Edits to a nanobody against Geobacillus 3-hydroxybutyryl-CoA dehydrogenase

The target is 3-hydroxybutyryl-CoA dehydrogenase from Geobacillus, possibly just one domain of it.

Target sequence: MAETIAVIGAGVMGSGIAQTAAMAGKTVHFYDVSETALQNGLASVEKSLRRFVKAGQLSEQEAEAALGRIRPATGSARRSFCASSLKPGI

Starting nanobody, numbered sequentially along the chain: DVQLQESGGGLVQAGGSLRLSCAASGSILSFYLIGWWRQAPGKEREFVARILLGKDPRLADSVKGRFTISIDSAENTLALQMNRLKPEDTAVYYCFAQGSGEYWGQGTQVTVSS

The predicted pose of the binder on its target:
Amino acid sequence: MAETIAVIGAGVMGSGIAQTAAMAGKTVHFYDVSETALQNGLASVEKSLRRFVKAGQLSEQEAEAALGRIRPATGSARRSFCASSLKPGI
Amino acid sequence: DVQLQESGGGLVQAGGSLRLSCAASGSILSFYLIGWWRQAPGKEREFVARILLGKDPRLADSVKGRFTISIDSAENTLALQMNRLKPEDTAVYYCFAQGSGEYWGQGTQVTVSS
């Protein structure tokens, strides 16, 4: 059963945490107030996953599945996450 | 909630072409990731192609050079142009999108006869 985690912040640290969790099979809710930060964070994860594929450490299919486990949250999704979707204890 | 609906599947001879479309109920450009996966009977779902917002498309090695993925923003659709189809391309093709959540269409059957 896949675990779900929340990552608050799409900077260098947040993106790295999101990638590591997604590669381990976890669903990642990936939050930032900045859409640009989310876009850049996702692009950084995608590039890093491609390096793992090139090095033979991850299959193409596994890399694309991992990327798909990262669920970015826009400003609207952030309010929805806080108000209705996120369970207590984060 | 986002609704995704595929169309354009069907039966085609090997070597032929098909164009799949995926219509979205909201703006397709609002997604961070949008693309296509496929599933043949008795097999696991397989990545085909995707577009990451603002980046060049990526296609699976097995379809690279034969398939093209694009967004038609005027029609608010994602398209998959499939050329030089092979029997091994036979599958149900699913549109998917990643934004505030993960969204999938119902699938469209593509059957390639030899």

Every structure and outcome here comes from computation, and none from experiment.

The first mutant combines Y32E, L52P and L53Y. In CDR1, Tyr32 lies against the target's Leu38, Gln39, Leu42 and Pro72. In CDR2, Leu52 meets target Leu42, Ala43 and Glu46, and Leu53 meets target Gln39. Following these edits, the complex shows severely impaired predicted binding, with no reliable placement of the nanobody. A charge on a largely nonpolar patch and a proline constraining CDR2 are both plausible causes.

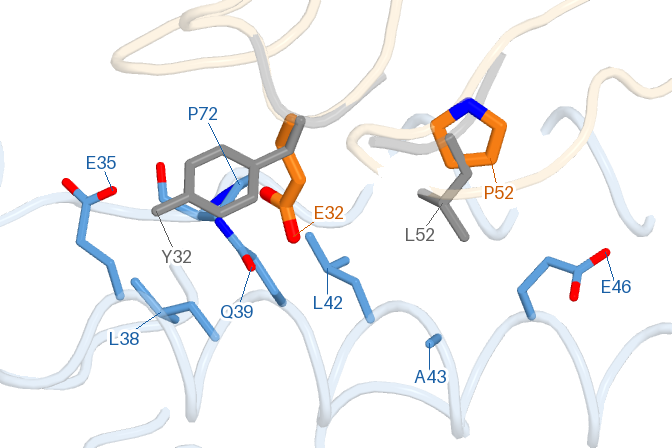
Y32E and L52P overlaid on the parent pose near target Leu38, Leu42 and Glu46, with old side chains gray, new ones orange and target residues blue. The close-ups each come from a single predicted structure, whose polar contacts are dashed; some don't hold up in repeat predictions, and the text doesn't count them.

Next come R50S and S100M. The binder's Arg50, in CDR2, forms salt bridges with target Glu46 and Glu64, while Ser100 in CDR3 grazes target Pro72. Predicted binding after these edits is greatly reduced, and the binding mode becomes uncertain. Serine has neither the charge nor the reach to bridge those helical glutamates, though the methionine may also contribute.

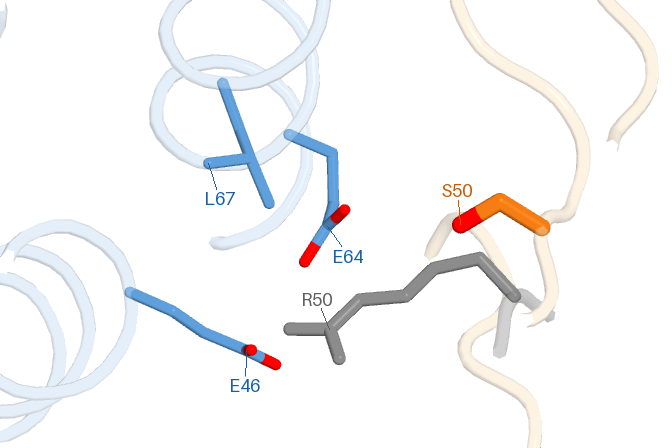
R50S beside target Glu46, Glu64 and Leu67.

R50Q, L53F and L59F change the same bridging arginine, the leucine against target Gln39, and a CDR2 leucine that brushes target Glu60. The computed verdict is strongly detrimental, with no dependable pose. Glutamine can hydrogen bond but cannot form salt bridges, which may matter alongside the added aromatic bulk.

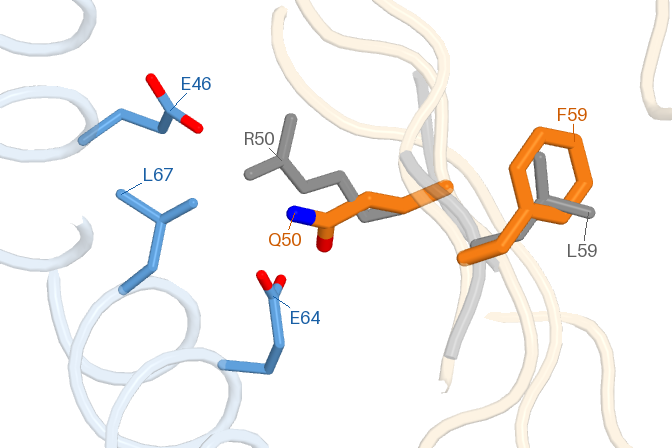
R50Q and L59F overlaid on the parent pose, with target Glu46, Glu64 and Leu67.

Another mutant carries R50P, R58L and E102D. Besides Arg50, it replaces Arg58 in CDR2, which pairs with target Glu46 close to the target's own Arg50, and Glu102 in CDR3, which pairs with target Arg71. In summary, the prediction is a major setback. The nanobody finds no convincing position, plausibly because both arginines facing Glu46 are gone.

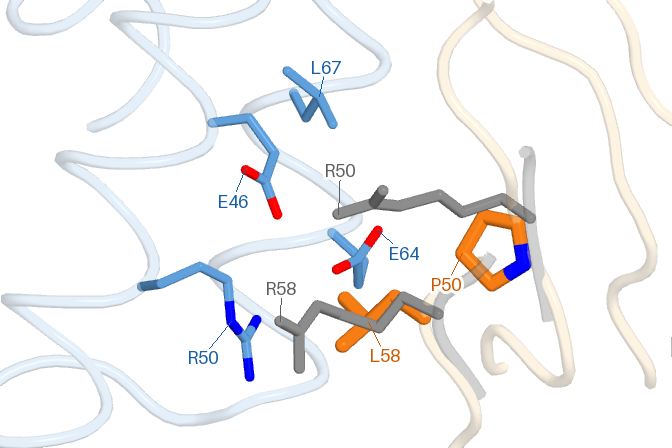
R50P and R58L overlaid on the parent pose near target Glu46, Arg50 and Glu64.

Y32R and L33Y both alter CDR1, where Tyr32 covers the target's Leu38 and Leu42 patch and Leu33 rests on target Leu67. The pair is predicted to weaken binding sharply, leaving the pose unresolved. These nonpolar contacts may tolerate neither a charge nor a larger ring.

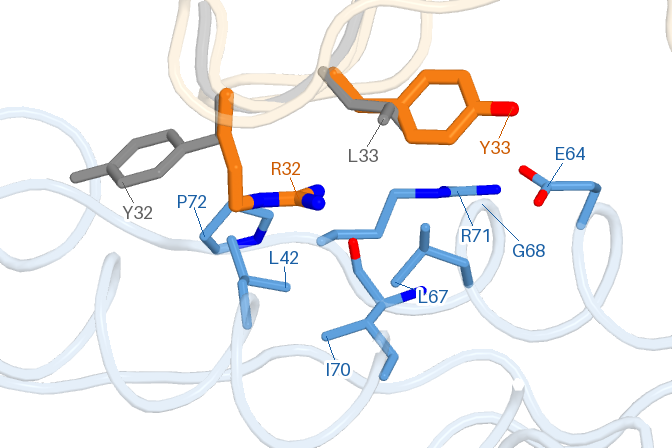
Y32R and L33Y overlaid on the parent pose near target Leu42, Leu67 and Pro72.

L53I and S100V replace the leucine against target Gln39 and the serine skimming target Pro72. The modelled complex shows essentially unchanged binding, so the parent sequence stays. Ile53 has no lasting contact, and Val100 only brushes target Arg71 and Pro72, suggesting that both positions are peripheral in this pose.

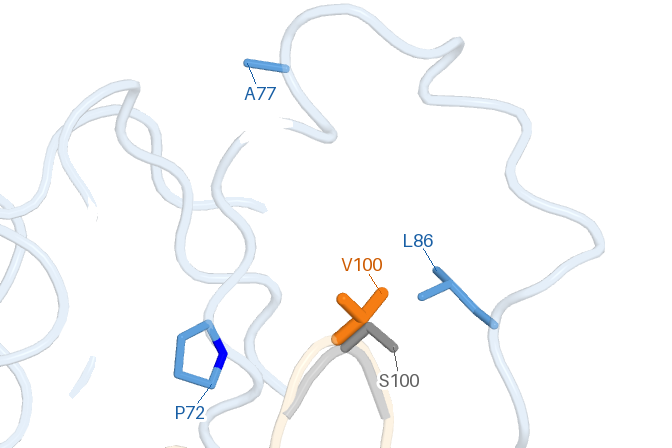
S100V with target Pro72, Ala77 and Leu86.

L52Y and G101R change the leucine on target Leu42, Ala43 and Glu46, and a CDR3 glycine just touching target Arg71. Predicted binding improves, and this mutant becomes the parent sequence. Tyr52 hydrogen bonds to the backbone of target Leu42 and lies against Leu42, Glu46 and Leu67, while binder Leu53 shifts from Gln39 onto Leu42 and Ala43. Arg101 remains marginal, so the tyrosine's reach and hydroxyl are the likelier explanation, although neither edit is tested alone.

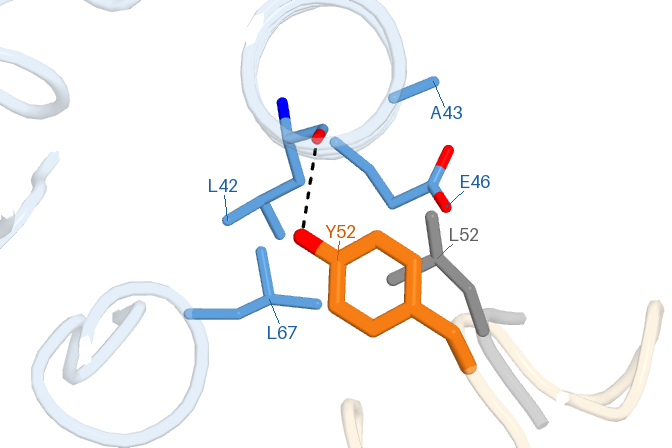
L52Y among target Leu42, Ala43, Glu46 and Leu67.

R50W and F96L replace the arginine bridging target Glu46 and Glu64, and a CDR3 phenylalanine resting on target Gly68. The computed verdict is heavily detrimental, and no trustworthy pose emerges. Tryptophan's bulk probably cannot substitute for a positive charge, and losing the phenylalanine may add to the cost.

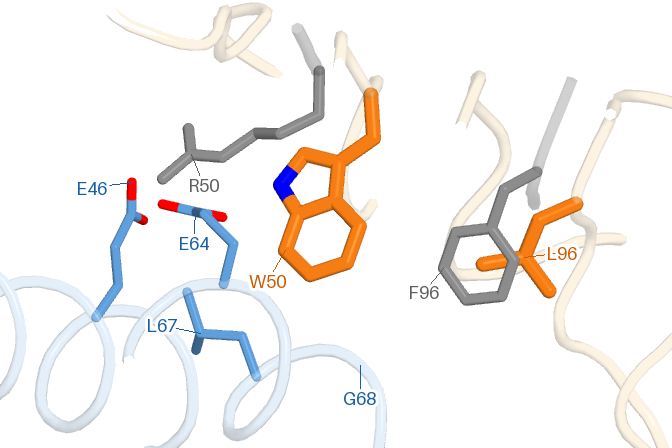
R50W and F96L with target Glu46, Glu64, Leu67 and Gly68.

L53V and G99L alter the leucine now on target Leu42 and Ala43, and a CDR3 glycine skirting target Arg71 and Pro72. The prediction amounts to a large setback. Val53 loses steady contact and Leu99 adds little. The binder also loses Tyr52's hydrogen bond and Phe96's contact with target Gly68, suggesting that a shorter residue at 53 or a bulkier one at 99 unsettles neighboring contacts.

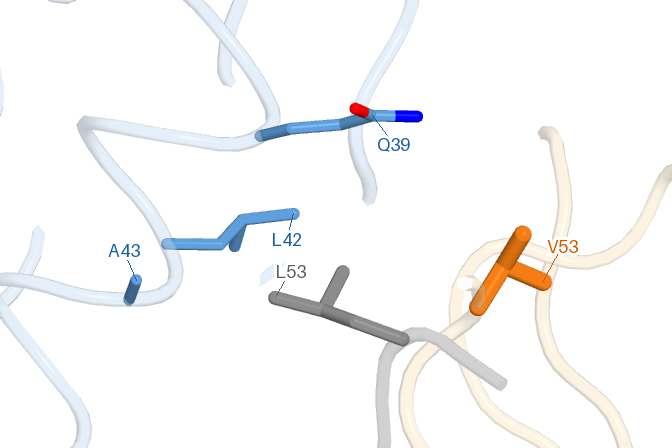
L53V with target Gln39, Leu42 and Ala43.

In L59N with Q98W, Leu59 starts out grazing target Glu60. Gln98, in CDR3, hydrogen bonds to the backbone of target Gly68 and touches Ile70 and Arg71. These edits weaken predicted binding. Asn59 stays marginal, Trp98 merely leans on Gly68, and binder Phe96 loses its contact there. Exposed backbone where the target's helix gives way to a strand probably suits an amide better than a large ring.

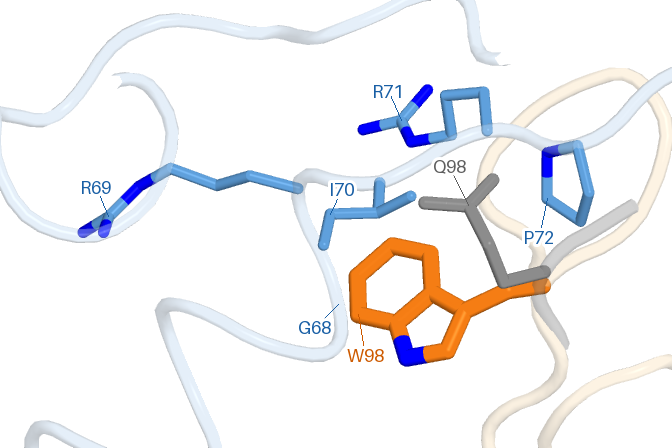
Q98W beside target Gly68, Ile70 and Arg71.

Y32F and R58K are conservative edits. Tyr32 now hydrogen bonds to target Glu35 while covering Leu38, Leu42 and Pro72, and Arg58 pairs with target Glu46. Following the edits, the complex shows impaired predicted binding. Phe32 retains only Leu42 and Pro72, and Lys58 gives up the salt bridge for glancing contacts with target Glu60 and Glu64. Either lost polar interaction could be responsible.

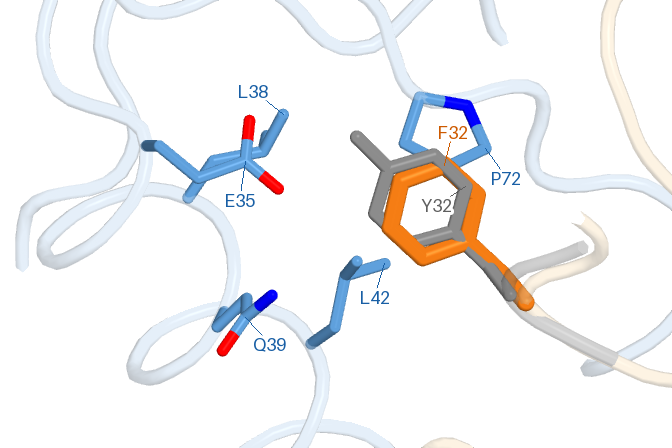
Y32F with target Glu35, Leu38, Leu42 and Pro72.

Y52L, D56N and P57I all fall in CDR2. Tyr52 holds its backbone hydrogen bond to target Leu42, while Asp56 and Pro57 have no persistent target contact. Computed binding improves, and all three edits enter the parent sequence. Asn56 hydrogen bonds to target Glu46, the restored Leu52 rests against that glutamate, and Ile57 stays off the target. Binder Leu53 returns to Gln39, and Arg58 loses its salt bridge. Trading a negative charge for a hydrogen bond donor near Glu46 plausibly helps, as might freeing the loop from proline.

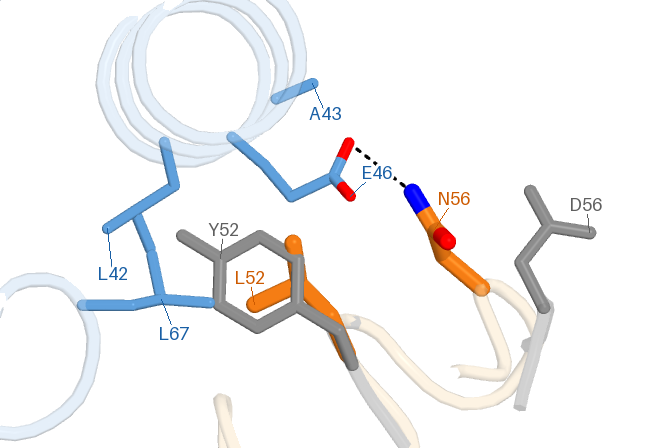
Y52L and D56N near target Leu42, Ala43 and Glu46.

R50D and E102K reverse the charges of the binder residues paired with target Glu46 and Glu64, and with target Arg71, respectively. The predicted verdict is severely detrimental, with no credible docking arrangement. In the parent pose each new residue would face its own charge, so repulsion is the likely reason.

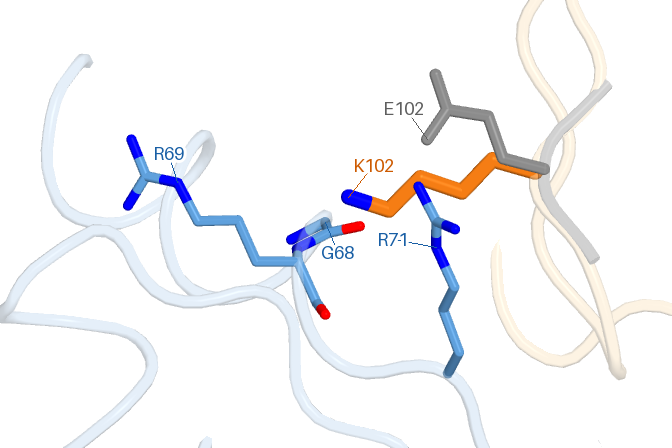
E102K overlaid on the parent pose beside target Gly68, Arg69 and Arg71.

Q98N and E102W replace the glutamine bonded to the target's Gly68 backbone and the glutamate paired with target Arg71. Overall, the prediction is a neutral change, and the parent sequence stays. Asn98 hydrogen bonds to the backbone of both Gly68 and Ile70, while Trp102 trades the salt bridge for contact with target Gly68 and Ile90. Gains and losses may cancel.

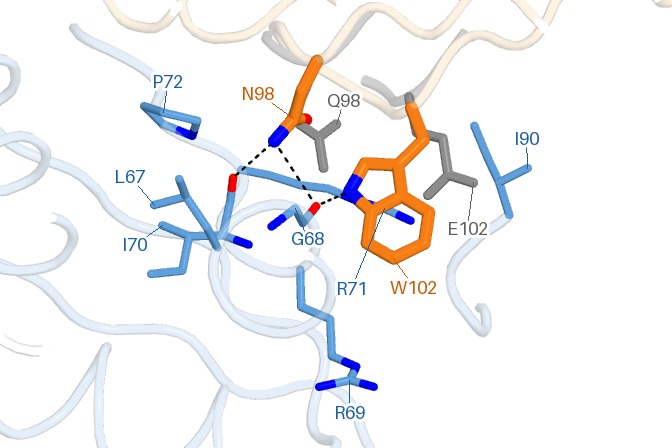
Q98N and E102W with target Gly68, Ile70, Arg71 and Ile90.

R58I and S100E change an arginine lying against the target's Arg50 and a serine lightly touching target Arg71, Pro72, Ala73 and Ser80. They leave predicted binding about the same and are not kept. Ile58 maintains its contact without the like charge, and Glu100 rests on target Ala73. With its salt bridge already gone, Arg58 appears replaceable.

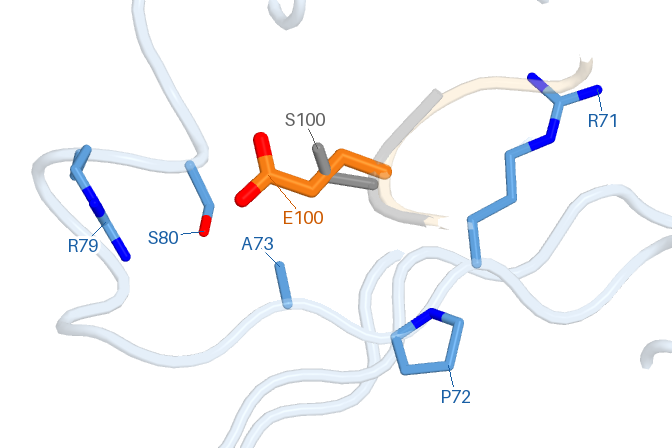
S100E near target Arg71, Pro72, Ala73 and Ser80.

L52D and Q98D replace the leucine against target Glu46 and the glutamine bonded to target Gly68. The modelled complex shows badly impaired binding and no well-defined pose. Asp52 would likely repel Glu46, and Asp98 cannot donate a side-chain hydrogen bond to a backbone carbonyl.

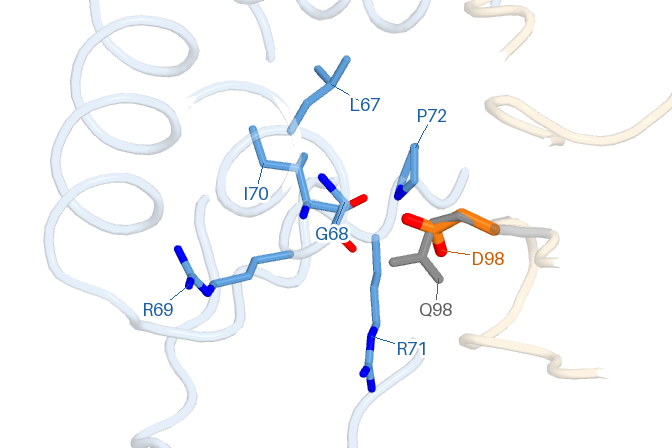
Q98D overlaid on the parent pose near target Gly68, Ile70 and Arg71.

Q98N and G99S alter that same glutamine and the glycine grazing target Arg71 and Pro72. Predicted binding improves, and both edits join the parent sequence. Asn98 again bonds to the backbone of target Gly68 and Ile70, while Ser99 touches only lightly. The shorter amide may fit better, now with Glu102's salt bridge retained, or serine may steady the loop.

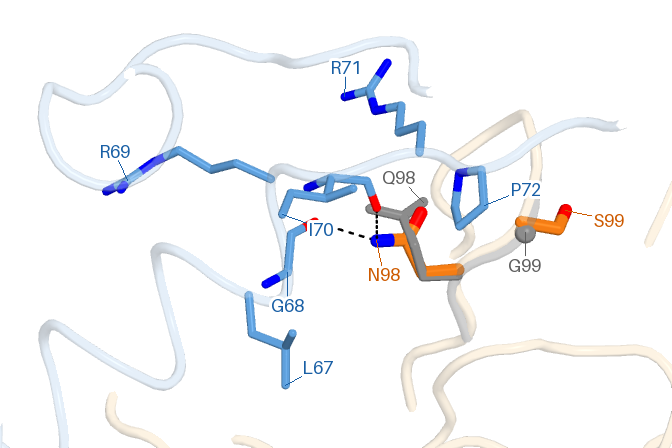
Q98N and G99S along target Gly68, Ile70, Arg71 and Pro72.

L53T and S99F change the leucine on target Gln39 and the serine beside target Arg71 and Pro72. The computed verdict is detrimental. Thr53 still meets Gln39, and Phe99 just brushes Pro72, so the contacts explain little. As with L53V and G99L, a smaller residue at 53 accompanies a bulky one at 99, and their effects cannot be separated.

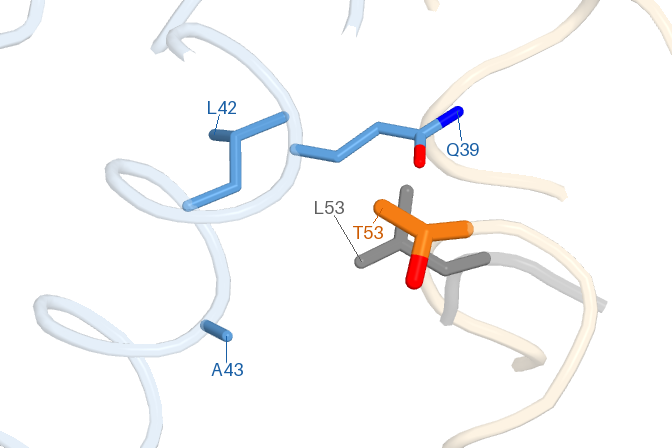
L53T with target Gln39, Leu42 and Ala43.

The best design overall is the parent sequence carrying D56N, P57I, Q98N, G99S and G101R. Its modelled interface is confident, and its predicted binding is far better than the starting nanobody's.

Final sequence: DVQLQESGGGLVQAGGSLRLSCAASGSILSFYLIGWWRQAPGKEREFVARILLGKNIRLADSVKGRFTISIDSAENTLALQMNRLKPEDTAVYYCFANSSREYWGQGTQVTVSS

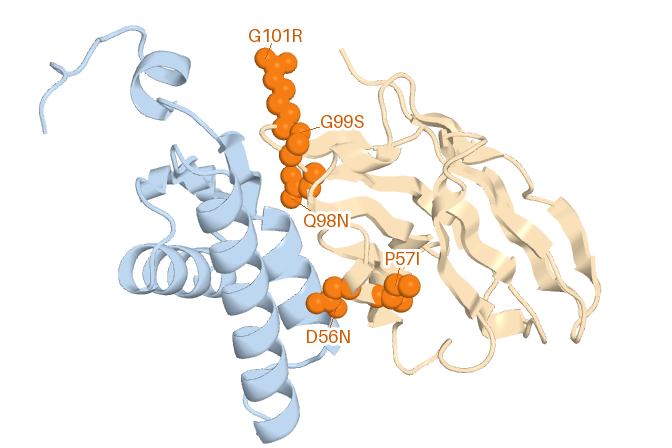
The final complex, with the target pale blue, the binder pale orange and side chains that differ from the start as orange spheres.

The predictions favor an arginine at binder position 50, bridging target Glu46 and Glu64. Every mutant replacing it loses its pose, although each carries other edits too. They also favor Tyr32, with its ring on the target's Leu38, Leu42 and Pro72 and its hydroxyl at Glu35, and neutral amides at 56 and 98, for target Glu46 and the Gly68 and Ile70 backbone.

Leucine or tyrosine suits binder position 52, and Leu33 covers target Leu67. The framework residues Trp37, Phe47 and Asp61, never varied, line the target helix from Glu60 to Ala65. Glu102 pairs with target Arg71, though one mutant manages without it, and positions 58 and 100 allow some variety.

The predictions argue against charges at binder position 32, acids at 50, 52 or 98, bulk at 98 or 99, and shortening Leu53, with the caveat that all of these are seen only in combination with other edits.